# Fitting a nanobody to a face of mixed leucines and charges

How does a binder cover greasy side chains while satisfying the charged ones beside them? This site on an F5/8 type C domain-containing protein from Halobacteria poses that problem. Its strands and loops mix leucines and a tryptophan, which favor burial, with glutamates and arginines, which need water or polar partners.

Target: MTRSVHTDEKTVDVTQSGVIDGTELEISKQELVALRTTENDAVTGDPEITLQASIDGTNWMDVATATGLELEILKEVPDPKVRATVSATASAGTLTLWISAL

Starting nanobody: QVQLVESGGGLVQAGGSLRLSCTASGRGISIFLMAWFRQAPGKEREFLATVLWRKGTTYYMDSVKGRFTISRDKGKNTVYLQMDSLKPEDTAVYYCTAEVDESPAQFYWGQGTQVTVSS

The predicted pose of the binder on its target:
Amino acid sequence: MTRSVHTDEKTVDVTQSGVIDGTELEISKQELVALRTTENDAVTGDPEITLQASIDGTNWMDVATATGLELEILKEVPDPKVRATVSATASAGTLTLWISAL
Amino acid sequence: QVQLVESGGGLVQAGGSLRLSCTASGRGISIFLMAWFRQAPGKEREFLATVLWRKGTTYYMDSVKGRFTISRDKGKNTVYLQMDSLKPEDTAVYYCTAEVDESPAQFYWGQGTQVTVSS
Repeated sequence: MTRSVHTDEKTVDVTQSGVIDGTELEISKQELVALRTTENDAVTGDPEITLQASIDGTNWMDVATATGLELEILKEVPDPKVRATVSATASAGTLTLWISAL
Repeated sequence: QVQLVESGGGLVQAGGSLRLSCTASGRGISIFLMAWFRQAPGKEREFLATVLWRKGTTYYMDSVKGRFTISRDKGKNTVYLQMDSLKPEDTAVYYCTAEVDESPAQFYWGQGTQVTVSS
């Protein structure tokens, strides 16, 4: 049986904006993507995580955005590639982040 | 290791209802999500609904939205699927899955429970 794709847990420095290394996934079109976080090192501020999707791996579009420390994003993604970014920074802290596709 | 056991399947008339249960067993497991899939004969396994464990956020595929309700009991590590307004097209083996916080994170699957909806 086909298994869903997922990443290992990632520690995310939420004081730095941009693409979160190691979060790019190749998925089937129309898959449900689950992104979730927990607080790791104590966070000061309201970081924002954005799930992005791409057809070609070069041009990326924002498809869902969430703020907070225990984030949950569920989004059906028609494109074959997804990744996560820190789209708004906090002044301190880290999160643990996971991305899964179903 | 984690084991998932489904129950609640059976034979039901069109328009009827069934409630499926799936319990994850294992000591100290940390569930991220549980989900229901189904597989009809000759078809690929189809995703139906999921619930994120911590906050209880749910998502449903259009084919079951409004008819099926996913819920969970965190204390029992159990996910439910309430299936209402059943149609013959819902006939399938229903599988639960859980994503568990391990390193690396792992999906576990149950063995399935048969649901048969007659005209």

Residues are numbered sequentially along each chain, without an antibody numbering scheme. All structures are computed, and all outcomes are predictions from their interfaces rather than measurements. Every mutation is in the binder, and each mutant is compared with the parent, the best design so far.

## 1. F107L

Does F107L, in CDR3, bind better or worse than the parent? Worse, by prediction. The phenylalanine rests against target S4, S100 and L102, whereas leucine packs only against target V5. The broad ring probably covers this patch better, and F107 stays.

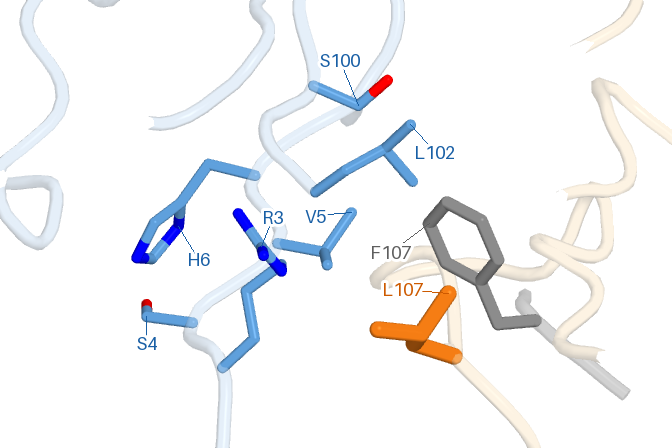
F107L near target S4, V5, S100 and L102, with the old side chain gray, the new one orange and target residues blue. Each close-up shows one of several predicted models, with close polar atoms joined by dashes; the description keeps to bonds found in a majority of the models.

## 2. T57K and A105L

How do T57K in CDR2 and A105L in CDR3 change engagement? They are predicted to weaken it greatly. In the parent, T57 hydrogen-bonds to target E72, and the A105 backbone to target H6. The mutant cannot be placed reliably on the target. Either larger side chain might be responsible, and neither is kept.

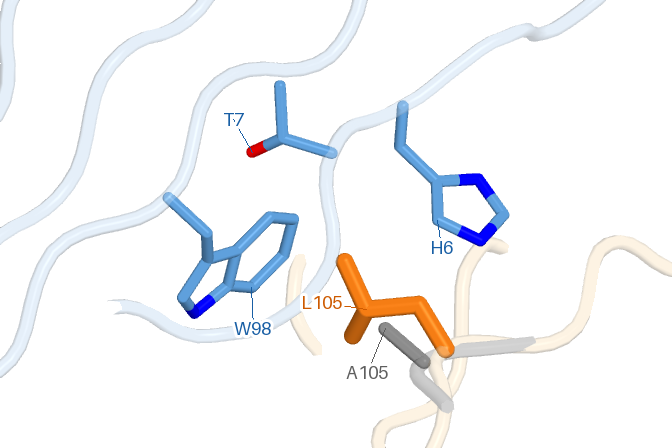
A105L beside target H6, T7 and W98.

## 3. R54H

Which way does affinity move with R54H, in CDR2? Predicted affinity falls. Arginine forms salt bridges with target E70 and E72 and a hydrogen bond to the target T37 backbone. The histidine makes only a backbone hydrogen bond to E72. Shorter and mostly neutral, it seems a poorer partner for these acids, so R54 remains.

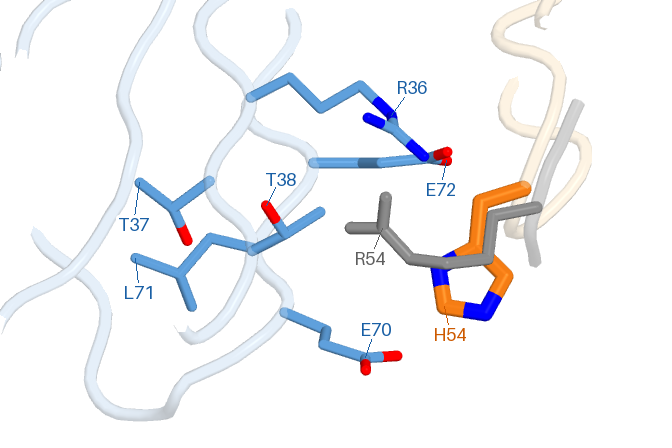
R54H among target T37, E70 and E72.

## 4. L52S and Y59W

Do L52S and Y59W, both in CDR2, strengthen the hold? No, predicted binding stays roughly where it is. Position 52 trades packing on target E72 and L74 for a hydrogen bond to E72. Position 59 still covers target L32 but exchanges its hydrogen bond to target E76 for packing. Gains and losses may cancel, and the parent is retained.

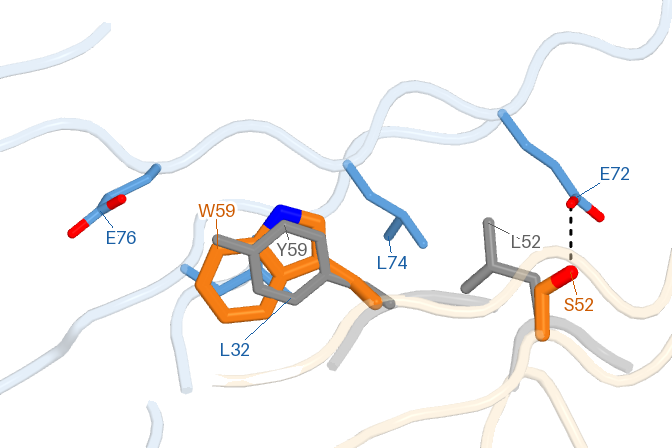
Y59W and L52S with target L32, E72, L74 and E76.

## 5. F32N and K55G

Where does the mutant with F32N in CDR1 and K55G in CDR2 stand? Ahead of the parent in predicted binding, so both mutations carry forward.

Curiously, both give up contacts. F32 lies against target R36 and W98, which asparagine hardly reaches. K55 packs and hydrogen-bonds at target E70 and E72, while glycine only grazes E72. However, binder L52 now meets target R36, and binder E99 gains a hydrogen bond to target T7. Smaller residues may let the binder settle differently, but this pair cannot show which mutation helps.

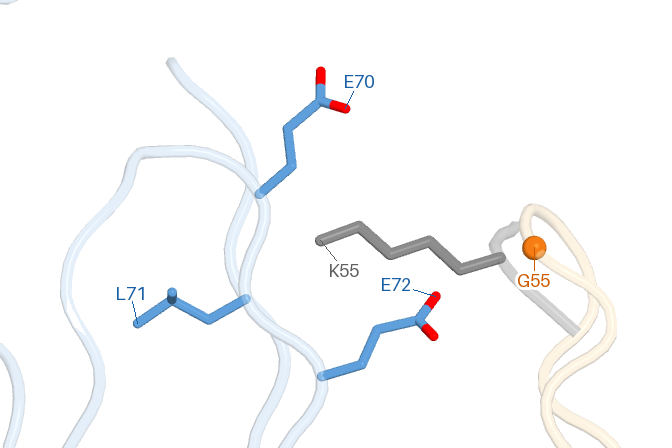
K55G beside target E70, L71 and E72.

## 6. N32F

Does the CDR1 reversal N32F compromise recognition? Yes, predicted recognition suffers. The ring regains packing on target R36, but binder F47 and T50 lose touch with target L102. Its bulk may shift the binder away from that leucine. With G55 present, asparagine is the preferred residue of the two, and it stays.

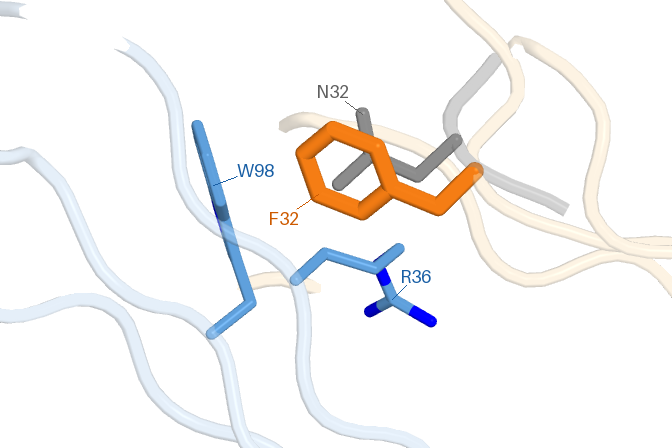
N32F next to target R36 and W98.

## 7. E99L

Is E99L, in CDR3, a better or worse binder? It is predicted to be far worse. Glutamate forms a salt bridge with target R36 and hydrogen bonds with target T7 and S100. Leucine can do neither and merely brushes S100. Leaving those polar groups without their partner likely explains the drop. E99 is kept.

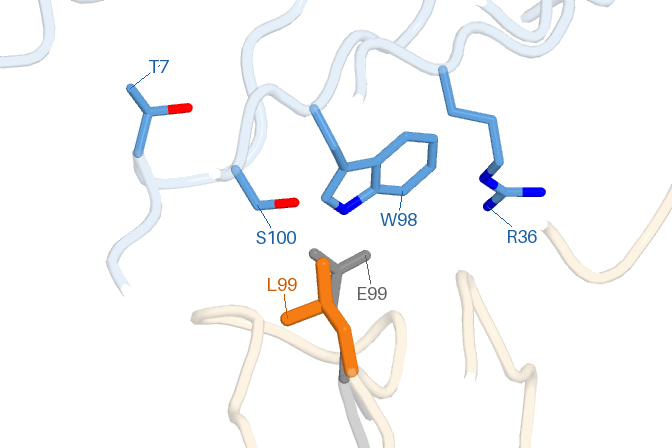
E99L amid target T7, R36, W98 and S100.

## 8. T50Y

What does T50Y, in CDR2, do to engagement? Modelled engagement weakens sharply. The small threonine sits against target L102, and with tyrosine no dependable binding arrangement emerges. The ring may be too large for that space, so T50 remains.

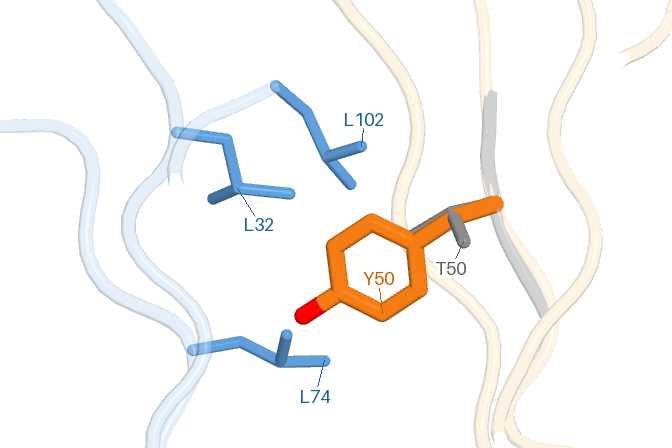
T50Y laid onto the parent's pose, with target L32, L74 and L102.

## 9. T57S

In which direction does T57S, in CDR2, move affinity? Upward, in the prediction. Threonine hydrogen-bonds to target E72 and touches target L74. Serine gives up L74 but keeps the bond, adding a backbone hydrogen bond and packing at E72. Losing the methyl group may allow a closer approach. This mutant becomes the parent.

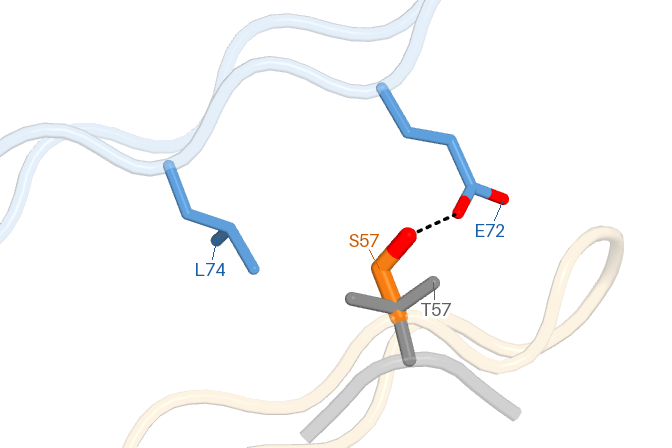
T57S beside target E72 and L74.

## 10. D101R

Does D101R, in CDR3, tighten the grip? No, predicted binding becomes much weaker. Aspartate packs on target W98 close to the like-charged target E9, so reversing its charge looks attractive. Yet arginine keeps the W98 contact without forming a salt bridge to E9, and binder E44 loses its bridge to target K29. The local contacts do not explain so large a drop. D101 stays.

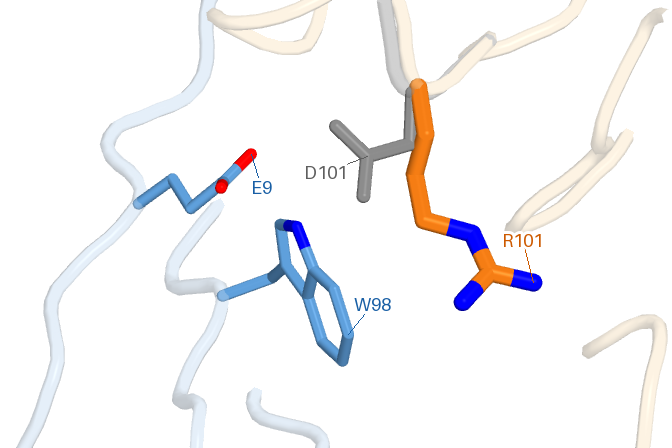
D101R near target E9 and W98.

## 11. L33I

Where does L33I, in CDR1, stand against the parent? Behind it in computed binding. Leucine packs against target L102, while isoleucine only skims that residue and target A34 and S100. The two are equally large, but isoleucine branches nearer the backbone and probably fits less well. L33 is retained.

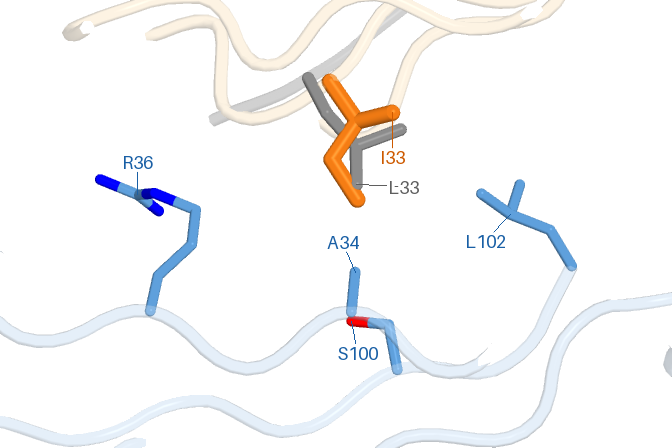
L33I facing target A34, S100 and L102.

## 12. G55R and S57T

Do G55R and S57T, both in CDR2, compromise recognition? No, predicted recognition improves, and both enter the parent.

Position 55 exchanges a backbone hydrogen bond to target E72 for a salt bridge with target E70 and a hydrogen bond to its backbone. Position 57 falls back to its original hydrogen bond with E72. Since threonine trails serine when position 55 is glycine, the new charge pair is the likelier source of the gain, though it is not tested alone here.

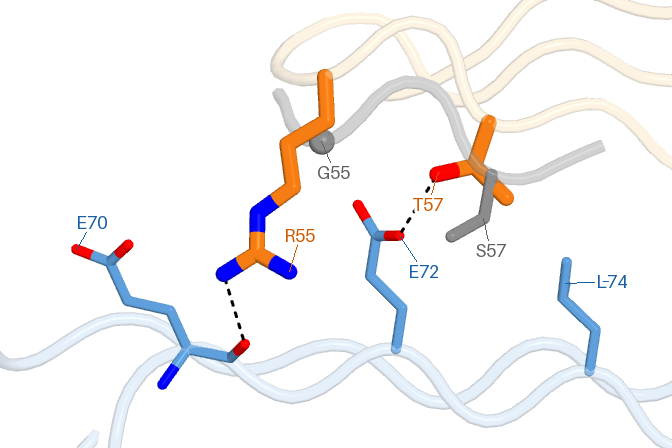
S57T and G55R with target E70, E72 and L74.

## 13. D101A and S103V

With D101A and S103V in CDR3, is binding better or worse? It is expected to be worse. Alanine removes the like charge near target E9 and still touches target W98, while position 103 scarcely reaches E9 in either form. Elsewhere, packing is lost between binder E99 and target T7, and between binder F107 and target H6. The loop may shift through either mutation, and both are dropped.

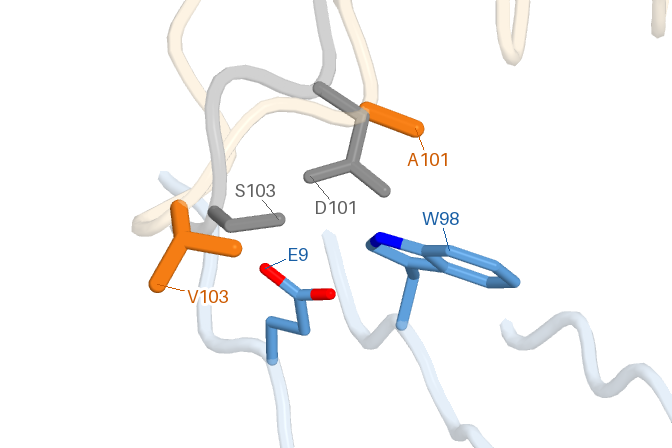
D101A and S103V near target E9 and W98.

## 14. R55I and Y59G

How do R55I and Y59G, in CDR2, alter engagement? Predicted engagement weakens greatly. Isoleucine contacts target E72 but forfeits the salt bridge to target E70. Glycine removes a ring that covers target L32, L74 and E76 and hydrogen-bonds to E76. Both losses plausibly matter, though their shares are unknown. The parent stands.

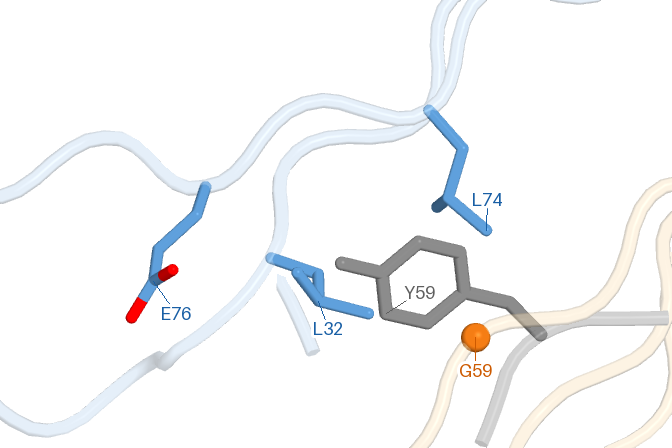
Y59G opposite target L32, L74 and E76.

## 15. R54N and D101W

Where does affinity go with R54N in CDR2 and D101W in CDR3? Steeply down, according to the prediction. Position 54 swaps its salt bridge with target E70 for a backbone hydrogen bond to target E72. Tryptophan packs on target E9 and W98, but binder E99 loses its hydrogen bond to target T7. Earlier single mutations at both positions also fare poorly, so either could contribute. Neither is kept.

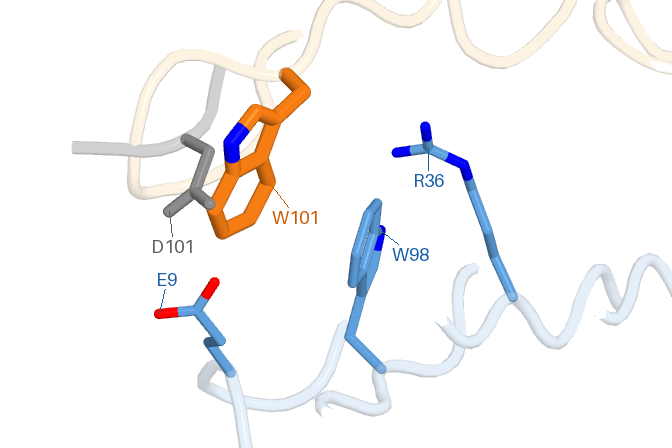
D101W among target E9, R36 and W98.

## 16. R55Y

Does R55Y, in CDR2, strengthen the hold? No, it is predicted to be far weaker. Tyrosine hydrogen-bonds to target E70 and packs on target E72, but cannot replace the salt bridge. Binder Y59 also loses contact with target L74. In this parent, charge seems to serve position 55 better than a neutral hydrogen bond, and R55 stays.

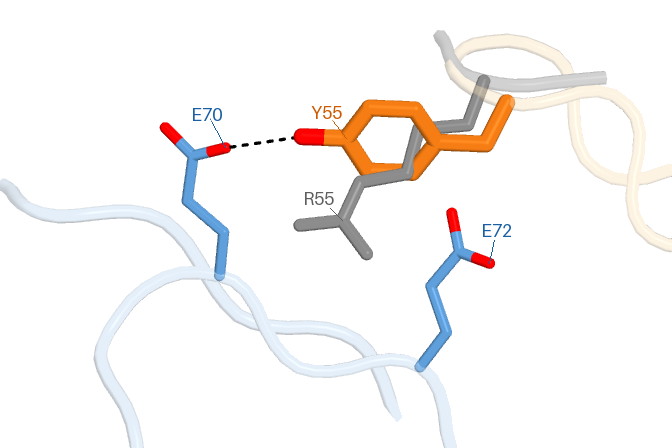
R55Y beside target E70 and E72.

## The resulting design

The best design is the mutant from trial 12. It differs from the start only by F32N and K55R, since position 57 returns to threonine. Its interface is modelled with confidence, and its predicted binding is far better than the start's.

Final nanobody: QVQLVESGGGLVQAGGSLRLSCTASGRGISINLMAWFRQAPGKEREFLATVLWRRGTTYYMDSVKGRFTISRDKGKNTVYLQMDSLKPEDTAVYYCTAEVDESPAQFYWGQGTQVTVSS

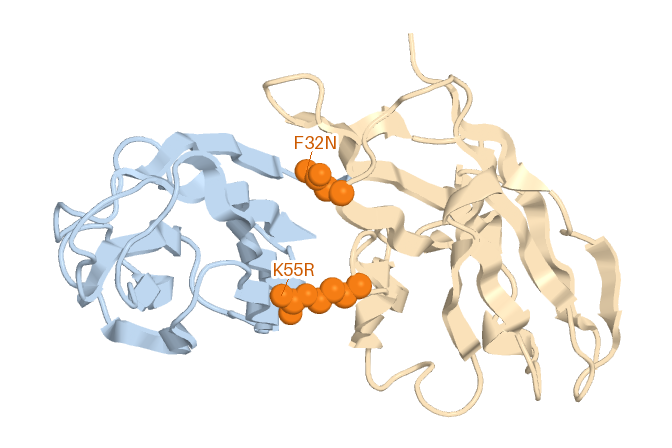
The final complex, with the target pale blue, the binder pale orange and the side chains that differ from the start as orange spheres.

## What does this target want?

The predictions favor matching each patch with its own chemistry. At the acidic edge, they favor arginines at binder positions 54 and 55 for target E70, and a small hydroxyl residue at 57 for target E72. In CDR3, they favor binder E99, whose carboxylate links target R36, T7 and S100.

Over the target's leucines, shape appears to matter. Binder L33, a compact T50 and the ring of F107 meet target L102, supported by framework F37 and F47. An aromatic residue at binder position 59 covers target L32 and reaches E76.

The predictions discourage bulky rings at binder positions 32 and 50, and neutral replacements for the charges in those salt bridges. They also favor keeping binder D101 despite its nearness to target E9, since no mutant that removes this apparent repulsion improves on its parent.